# Substitutions in a nanobody directed at a DUF5615 protein

The target was a DUF5615 domain-containing protein from Actinomycetota.

Target sequence: MKLLLDEMLSPVIARELRKRGHDVESVAGNPGREAMSDPEVLVFARTEHRAIVTNNLRDYRPLHNEAIVPGGNGHFGMIFIPGSYRRTRADTGRIIAALEAILAKQPGETDLINGETWL

Starting nanobody, numbered sequentially along the chain: QVQLVETGGGLVQAGGSLRLSCVASGGTFDIVTMGWFRQAPGKERDFVAGITWDDGITYYQDSVKGRFTISRDNAKNTVYLQMNSLKPEDTAVYYCKARYYPSEYSGDGYKVWGRGTLVTVSS

Predicted complex (target, then binder):
């Protein structure tokens, strides 16, 4: 499974997961992605067959609902980070480990298609 | 709420230099990234340069590489943009943007923009 971290997640997470052999990109820290809105992030993720990783349920749950209606464009998955994770430097290692565990259980590009899961 | 205040804009001749500053203030927060965007008249707002807060990694739009330098002062929650070898096409309103969390504890993150500072580069 390929991942795209939303703009609120540190690009350090993506860099570390790439060092470990995973296909992970981030919105933050990339010049071509810095101006994207949440709908544009969804289009980009769909184009590249990436599951979206986000802590922003308020903004992404409506996008999920629109994508999965009949005739909707779908998506390759959404992975939500629960509020029990701090999105600071202190929890970066916990987020990396939890994402790596999901990647091990769901290695295929379509394993989370149109689905939601939690970290 | 975090507020961003830009300073350092102005009028400069082509080939000149300016240094922009952006200060983030407003309580306790953890910055994820800070950066600069610009908007020329009749154009969309474009990315210019950014920096990751925790490890200081910088990234630039191709058209400014080698001419612009982004840097940060973590103690002052301040990002700088040193603009050298300015060209008339660099004329724009420059906006500071920050991505941050208002505390180390759970909750949504925030994106905030400054009011912008005008840079005019005359030929």
């Amino acid at each position: 499974m390929k991942l795209l971290l939303d703009e609120m997640l540190s690009p350090v997470i993506a860099r570390e997961l790439r060092k470990r052999g995973h296909d992970v990109e981030s919105v933050a820290g990339n010049p071509g992605r810095e101006a994207m809105s949440d709908p544009e992030v969804l289009v980009f993720a769909r184009t590249e067959h990436r599951a979206i990783v986000t802590n922003n349920l308020r903004d992404y749950r409506p996008l999920h609902n629109e994508a999965i209606v009949p005739g909707g464009n779908g998506h390759f998955g959404m992975i939500f980070i629960p509020g029990s994770y701090r999105r600071t430097r202190a929890d970066t290692g916990r987020i990396i480990a939890a994402l790596e565990a999901i990647l091990a259980k769901q290695p295929g590009e379509t394993d989370l298609i149109n689905g939601e899961t939690w970290l | 709420q975090v507020q961003l205040v830009e300073t350092g804009g102005g009028l400069v001749q082509a080939g000149g230099s300016l240094r922009l500053s952006c200060v983030a203030s407003g309580g306790t927060f953890d910055i994820v990234t800070m950066g600069w965007f610009r908007q020329a008249p009749g154009k969309e707002r474009d990315f210019v340069a950014g920096i990751t807060w925790d490890d200081g990694i910088t990234y630039y739009q191709d058209s400014v590489k080698g001419r612009f330098t982004i840097s940060r002062d973590n103690a002052k929650n301040t990002v700088y943009l040193q603009m050298n070898s300015l060209k008339p096409e660099d004329t724009a309103v420059y906006y500071c943007k920050a991505r941050y969390y208002p505390s180390e504890y759970s909750g949504d993150g925030y994106k905030v923009w400054g009011r912008g500072t005008l840079v005019t580069v005359s030929s």

All structures and outcomes here were predicted by computer, and none was measured in the laboratory.

## 1. D54N, R99P, Y101Q and D108Y

In the nanobody's CDR3, R99 formed a salt bridge with target E34, Y101 hydrogen-bonded to target M8 and N55, and D108 paired with target R58. D54, in CDR2, grazed target S10 and R89.

Predicted affinity was far lower than for the starting design, which remained the running best. The mutant could not be placed reliably on the target, perhaps because so many polar contacts were disrupted together.

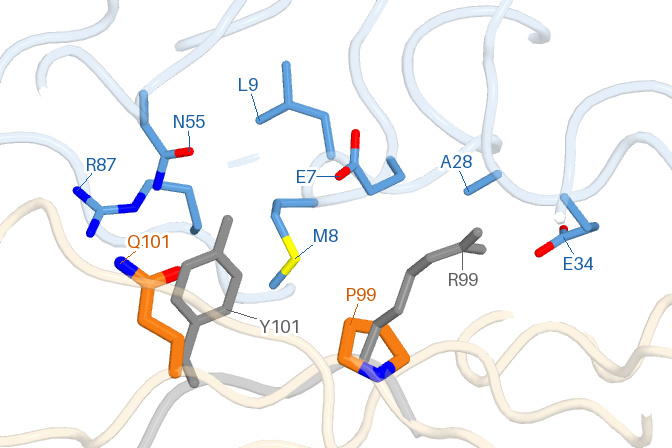
Y101Q and R99P overlaid on the earlier pose near target M8, E34 and N55, with old side chains gray, new ones orange and target residues blue. Only one of the repeated predictions is pictured each time, with dashes for its possible hydrogen bonds; the discussion ignores those that don't recur across predictions.

## 2. V32I and D108W

V32, in CDR1, brushed target M8 and S10, while D108 made its salt bridge to target R58.

This mutant was a much poorer predicted binder, with no dependable binding geometry. Losing the charge pair may have contributed, but the contacts offered no firm explanation.

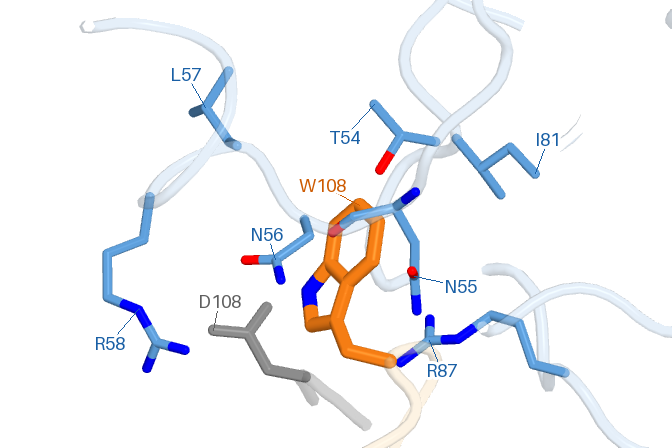
D108W overlaid on the earlier pose beside target N56 and R58.

## 3. T33Y, D54E, R99D and P102L

T33 in CDR1 lay at the edge of target A28, and P102 in CDR3 had no consistent partner. D54 skirted target S10 and R89, and R99 engaged target E7, M8 and E34.

Predicted affinity decreased sharply, and no clear pose emerged. Charge reversal was a likely contributor, since an aspartate at 99 would face two target glutamates.

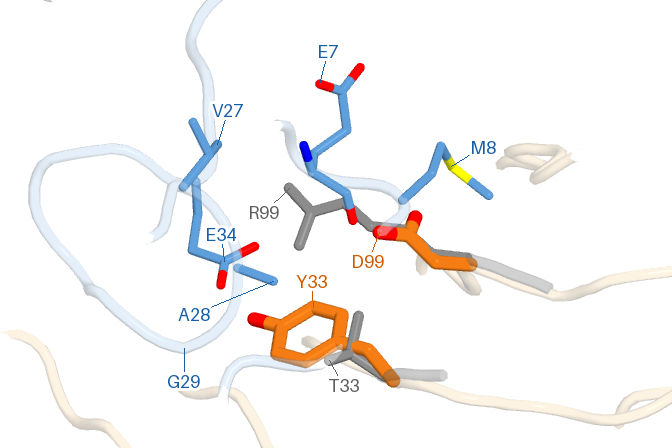
R99D and T33Y overlaid on the earlier pose near target E7, A28 and E34.

## 4. D55T and Y100F

Both original residues were peripheral: CDR2's D55 near target V12 and R15, and CDR3's Y100 near target M8.

The mutant was expected to be a far weaker binder, and its position was uncertain. Such light contacts hardly explained this, although D55T may have removed a useful attraction to target R15.

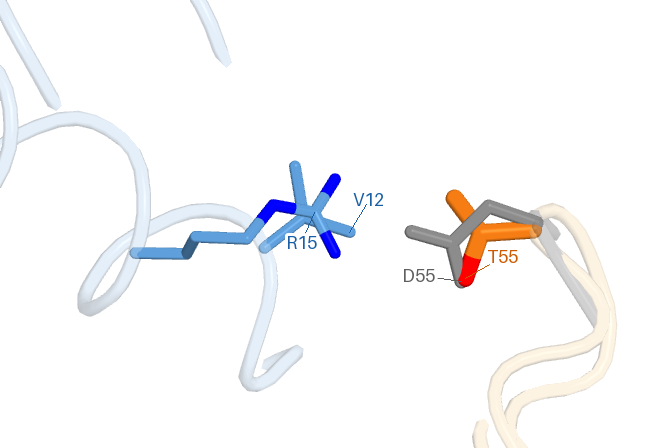
D55T overlaid on the earlier pose beside target V12 and R15.

## 5. K97N and R99Y

K97 and R99 of CDR3 both hydrogen-bonded to the backbone of target E34, and R99 also paired with its carboxylate.

The result was a much lower predicted affinity and no reliable pose. Removing two positive charges probably left the nanobody poorly matched to the acidic patch formed by target E7 and E34.

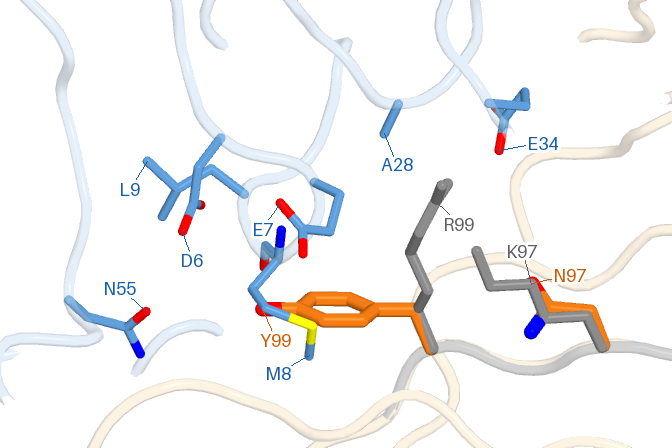
R99Y and K97N overlaid on the earlier pose near target E7 and E34.

## 6. R99H and Y100M

These CDR3 neighbors both reached target M8, Y100 only faintly. R99 also contacted target E7 and E34.

Predicted affinity fell steeply, and the complex was poorly defined. Histidine is shorter than arginine and mostly uncharged at neutral pH, so it probably could not sustain the salt bridge.

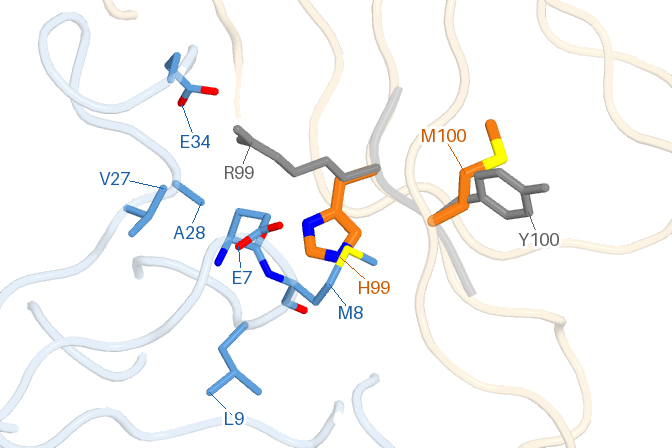
R99H and Y100M overlaid on the earlier pose near target E7, M8 and E34.

## 7. V32K, D54E, S106P and G107F

In CDR3, S106 grazed target R87 and G107 bonded to it through the backbone. V32 and D54 sat loosely beside target S10.

The mutant was a far poorer predicted binder than the running best and had no trustworthy placement. Proline might have distorted CDR3, or lysine might have been ill-suited near target M8, but the effects could not be separated.

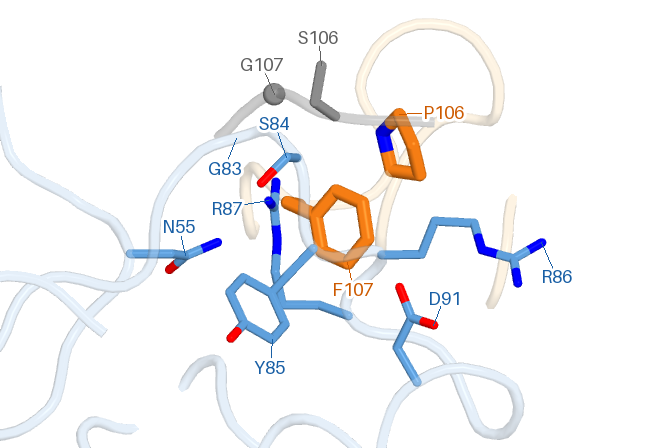
G107F and S106P overlaid on the earlier pose near target R86 and R87.

## 8. D54S and D55Y

The two CDR2 aspartates made only glancing contacts, D54 with target S10 and R89, and D55 with target V12 and R15.

Predicted affinity was again much lower, with no convincing pose. Each aspartate lay near a target arginine, which suggested that their charge mattered more than their sparse contacts implied.

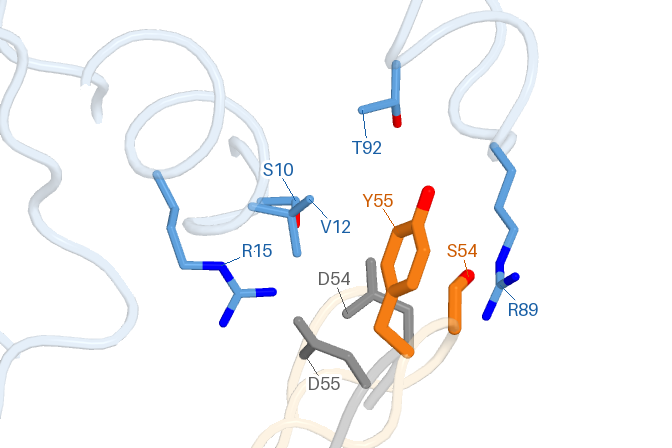
D55Y and D54S near target S10, R15 and R89.

## 9. T52I and D108W

T52, in CDR2, rested against target P11, and D108 was paired with target R58.

Predicted affinity increased, and this mutant became the running best. I52 kept the P11 contact, W108 lay against target N56 and R58, and the nanobody's V32 settled onto target S10. K97 and R99 each gained a salt bridge to target E7.

Isoleucine plausibly suited the nonpolar proline ring better than threonine had. Because D108W had also appeared in mutant 2, its effect evidently had to be judged together with the accompanying substitution.

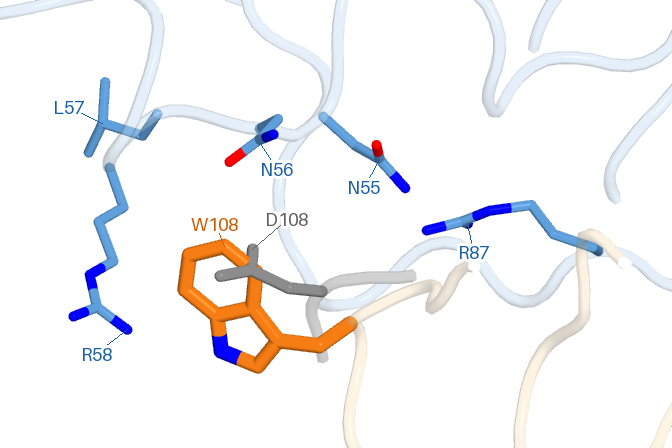
D108W beside target N56, R58 and R87.

## 10. D54E, Y59H, R99F and S103K

In the new running best, D54 hydrogen-bonded to target S10, and CDR2's Y59 covered target G29, N30 and P31 while hydrogen-bonding to E34. R99 bridged target E7 and E34, and CDR3's S103 brushed target R86.

The mutant was expected to be a much weaker binder and could not be positioned with confidence. Altering Y59 and R99 together probably undermined the hold on target E34.

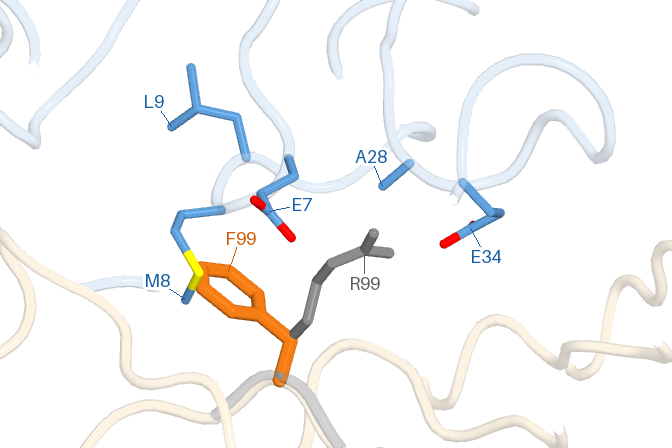
R99F overlaid on the earlier pose near target E7, A28 and E34.

## 11. S103Q and G107K

Within CDR3, S103 lay just in reach of target R86, and the G107 backbone hydrogen-bonded to target R87.

Predicted affinity was essentially unchanged, so neither substitution was kept. Q103 made a backbone hydrogen bond with target R86, whereas K107 only skimmed target N55 and R87. One bond may have offset the other, and glycine was apparently not essential at 107.

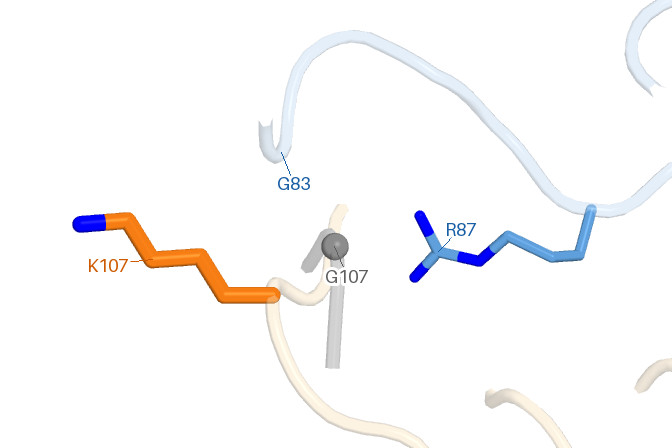
G107K near target G83 and R87.

## 12. Y59K, R99K, Y101H and W108Y

Y59 and R99 both held target E34. Y101 hydrogen-bonded to target M8, N55 and R87, and W108 leaned on target N56 and R58.

A large decrease in predicted affinity followed, and the pose was unresolved. Keeping a positive charge at 99 was not enough here. Lysine lacks arginine's branched hydrogen-bonding group, but shrinking or removing three aromatic rings could equally have been responsible.

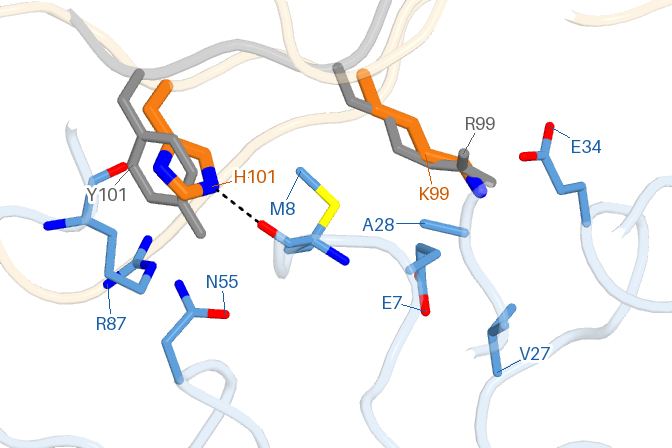
R99K and Y101H near target E7, M8, E34 and N55.

## 13. S103K and G109L

Both CDR3 residues were marginal to the interface, S103 near target R86 and G109 near target M8 and N55.

This mutant was a poorer predicted binder and was set aside. L109 pressed against target M8, K103 found no lasting partner, and Y101 gained contact with target T88. Meanwhile, R99 lost contact with target M8, and Y101 and D54 lost their hydrogen bonds to target M8 and S10, respectively. Leucine may have crowded the loop, or lysine may have been repelled by target R86.

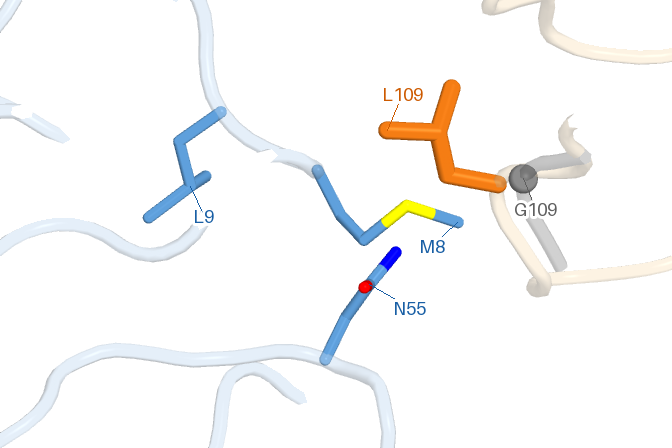
G109L beside target M8, L9 and N55.

## 14. I31Y, V32I, Y100N and Y105Q

In CDR1, I31 had no regular partner and V32 touched target S10. In CDR3, Y100 grazed target M8, while Y105 lay against target S84 and R86 and bonded to the S84 backbone.

Predicted affinity was higher, and all four substitutions passed into the running best. I32 reached both target M8 and S10, Y31 brushed target R89, N100 stayed marginal, and Q105 made no steady contact. The nanobody's D30 gained a salt bridge to target R89, T33 met target P11, and I52 extended to target G29.

Closer seating of CDR1 may explain the gain, although no single substitution could be credited. The three contacts lost in mutant 13 were lost here too, so their loss alone did not explain that earlier decline.

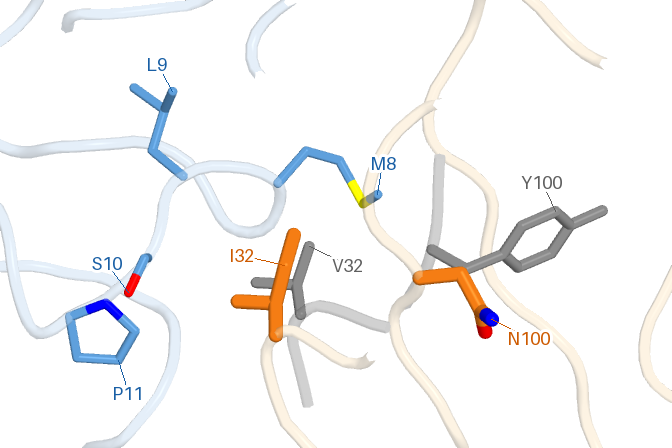
V32I and Y100N near target M8, S10 and P11.

## 15. Y59Q and W108F

Y59 still spanned target G29 to P31 and hydrogen-bonded to E34, whereas W108 now only grazed target R87.

The mutant was expected to be a far weaker binder than the running best, and no reliable complex was obtained. Y59Q was the likelier cause, since glutamine can hydrogen-bond but offers no broad ring to lay against target P31.

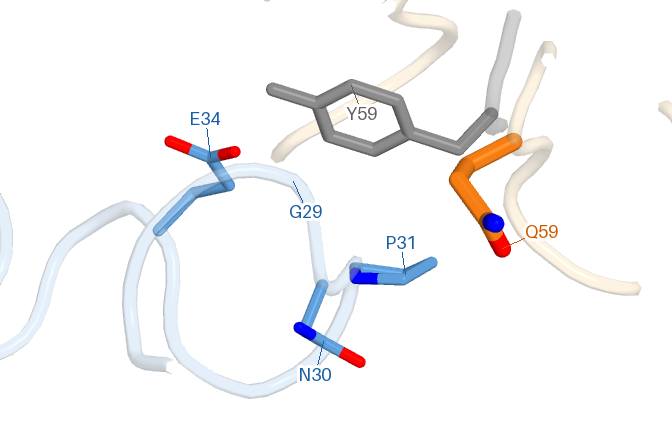
Y59Q beside target G29, N30, P31 and E34.

## 16. T33F and I52T

The nanobody's T33 and I52 both rested on target P11, with I52 also reaching target G29.

Predicted affinity decreased greatly, and the placement became uncertain. Phenylalanine may have been too bulky at 33, as tyrosine may have been in mutant 3, while threonine at 52 offered less nonpolar surface.

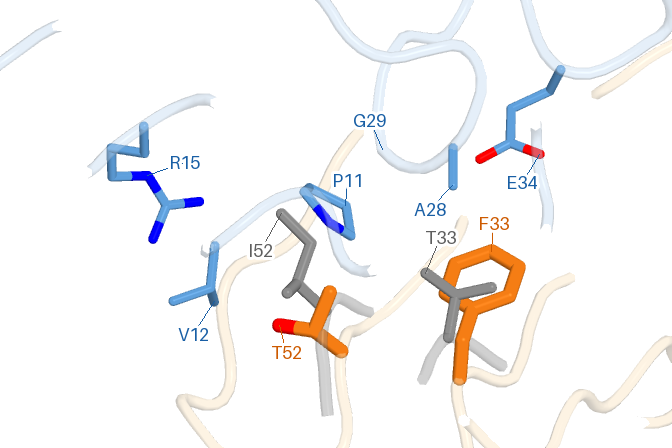
I52T and T33F overlaid on the earlier pose near target P11, A28 and G29.

## The final design

Mutant 14 was the best overall, carrying I31Y, V32I, T52I, Y100N, Y105Q and D108W. Its interface was modelled with confidence, and its predicted affinity was far higher than at the start.

Final sequence: QVQLVETGGGLVQAGGSLRLSCVASGGTFDYITMGWFRQAPGKERDFVAGIIWDDGITYYQDSVKGRFTISRDNAKNTVYLQMNSLKPEDTAVYYCKARNYPSEQSGWGYKVWGRGTLVTVSS

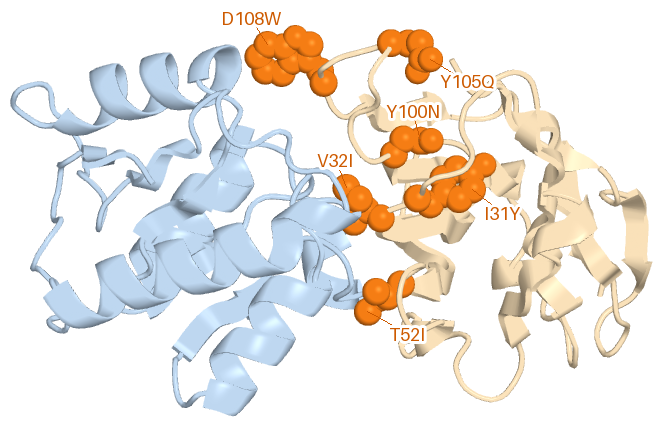
The final complex, with the target pale blue, the nanobody pale orange and side chains that differ from the start shown as orange spheres.

## What the predictions favored

The predictions favored complementary charges. The nanobody's K97, R99 and K111 paired with target E7, and R99 also with E34. Its acidic residues met target arginines: D30 and D54 with R89, D55 with R15, and E104 with R86.

Nonpolar contacts completed the interface. Isoleucines at nanobody positions 32 and 52 and the small T33 covered target M8, S10 and P11. Y59 and the framework's F37 and F47 lay over the target surface around P31 and E34, while Y101 and P102 rested against target R87 to R89.

The predictions argued against replacing the nanobody's D54, D55, Y59, R99 or Y101, and against a large aromatic residue at 33. Every mutant with such a change was a far poorer predicted binder, although each carried other substitutions, so these preferences remain inferences.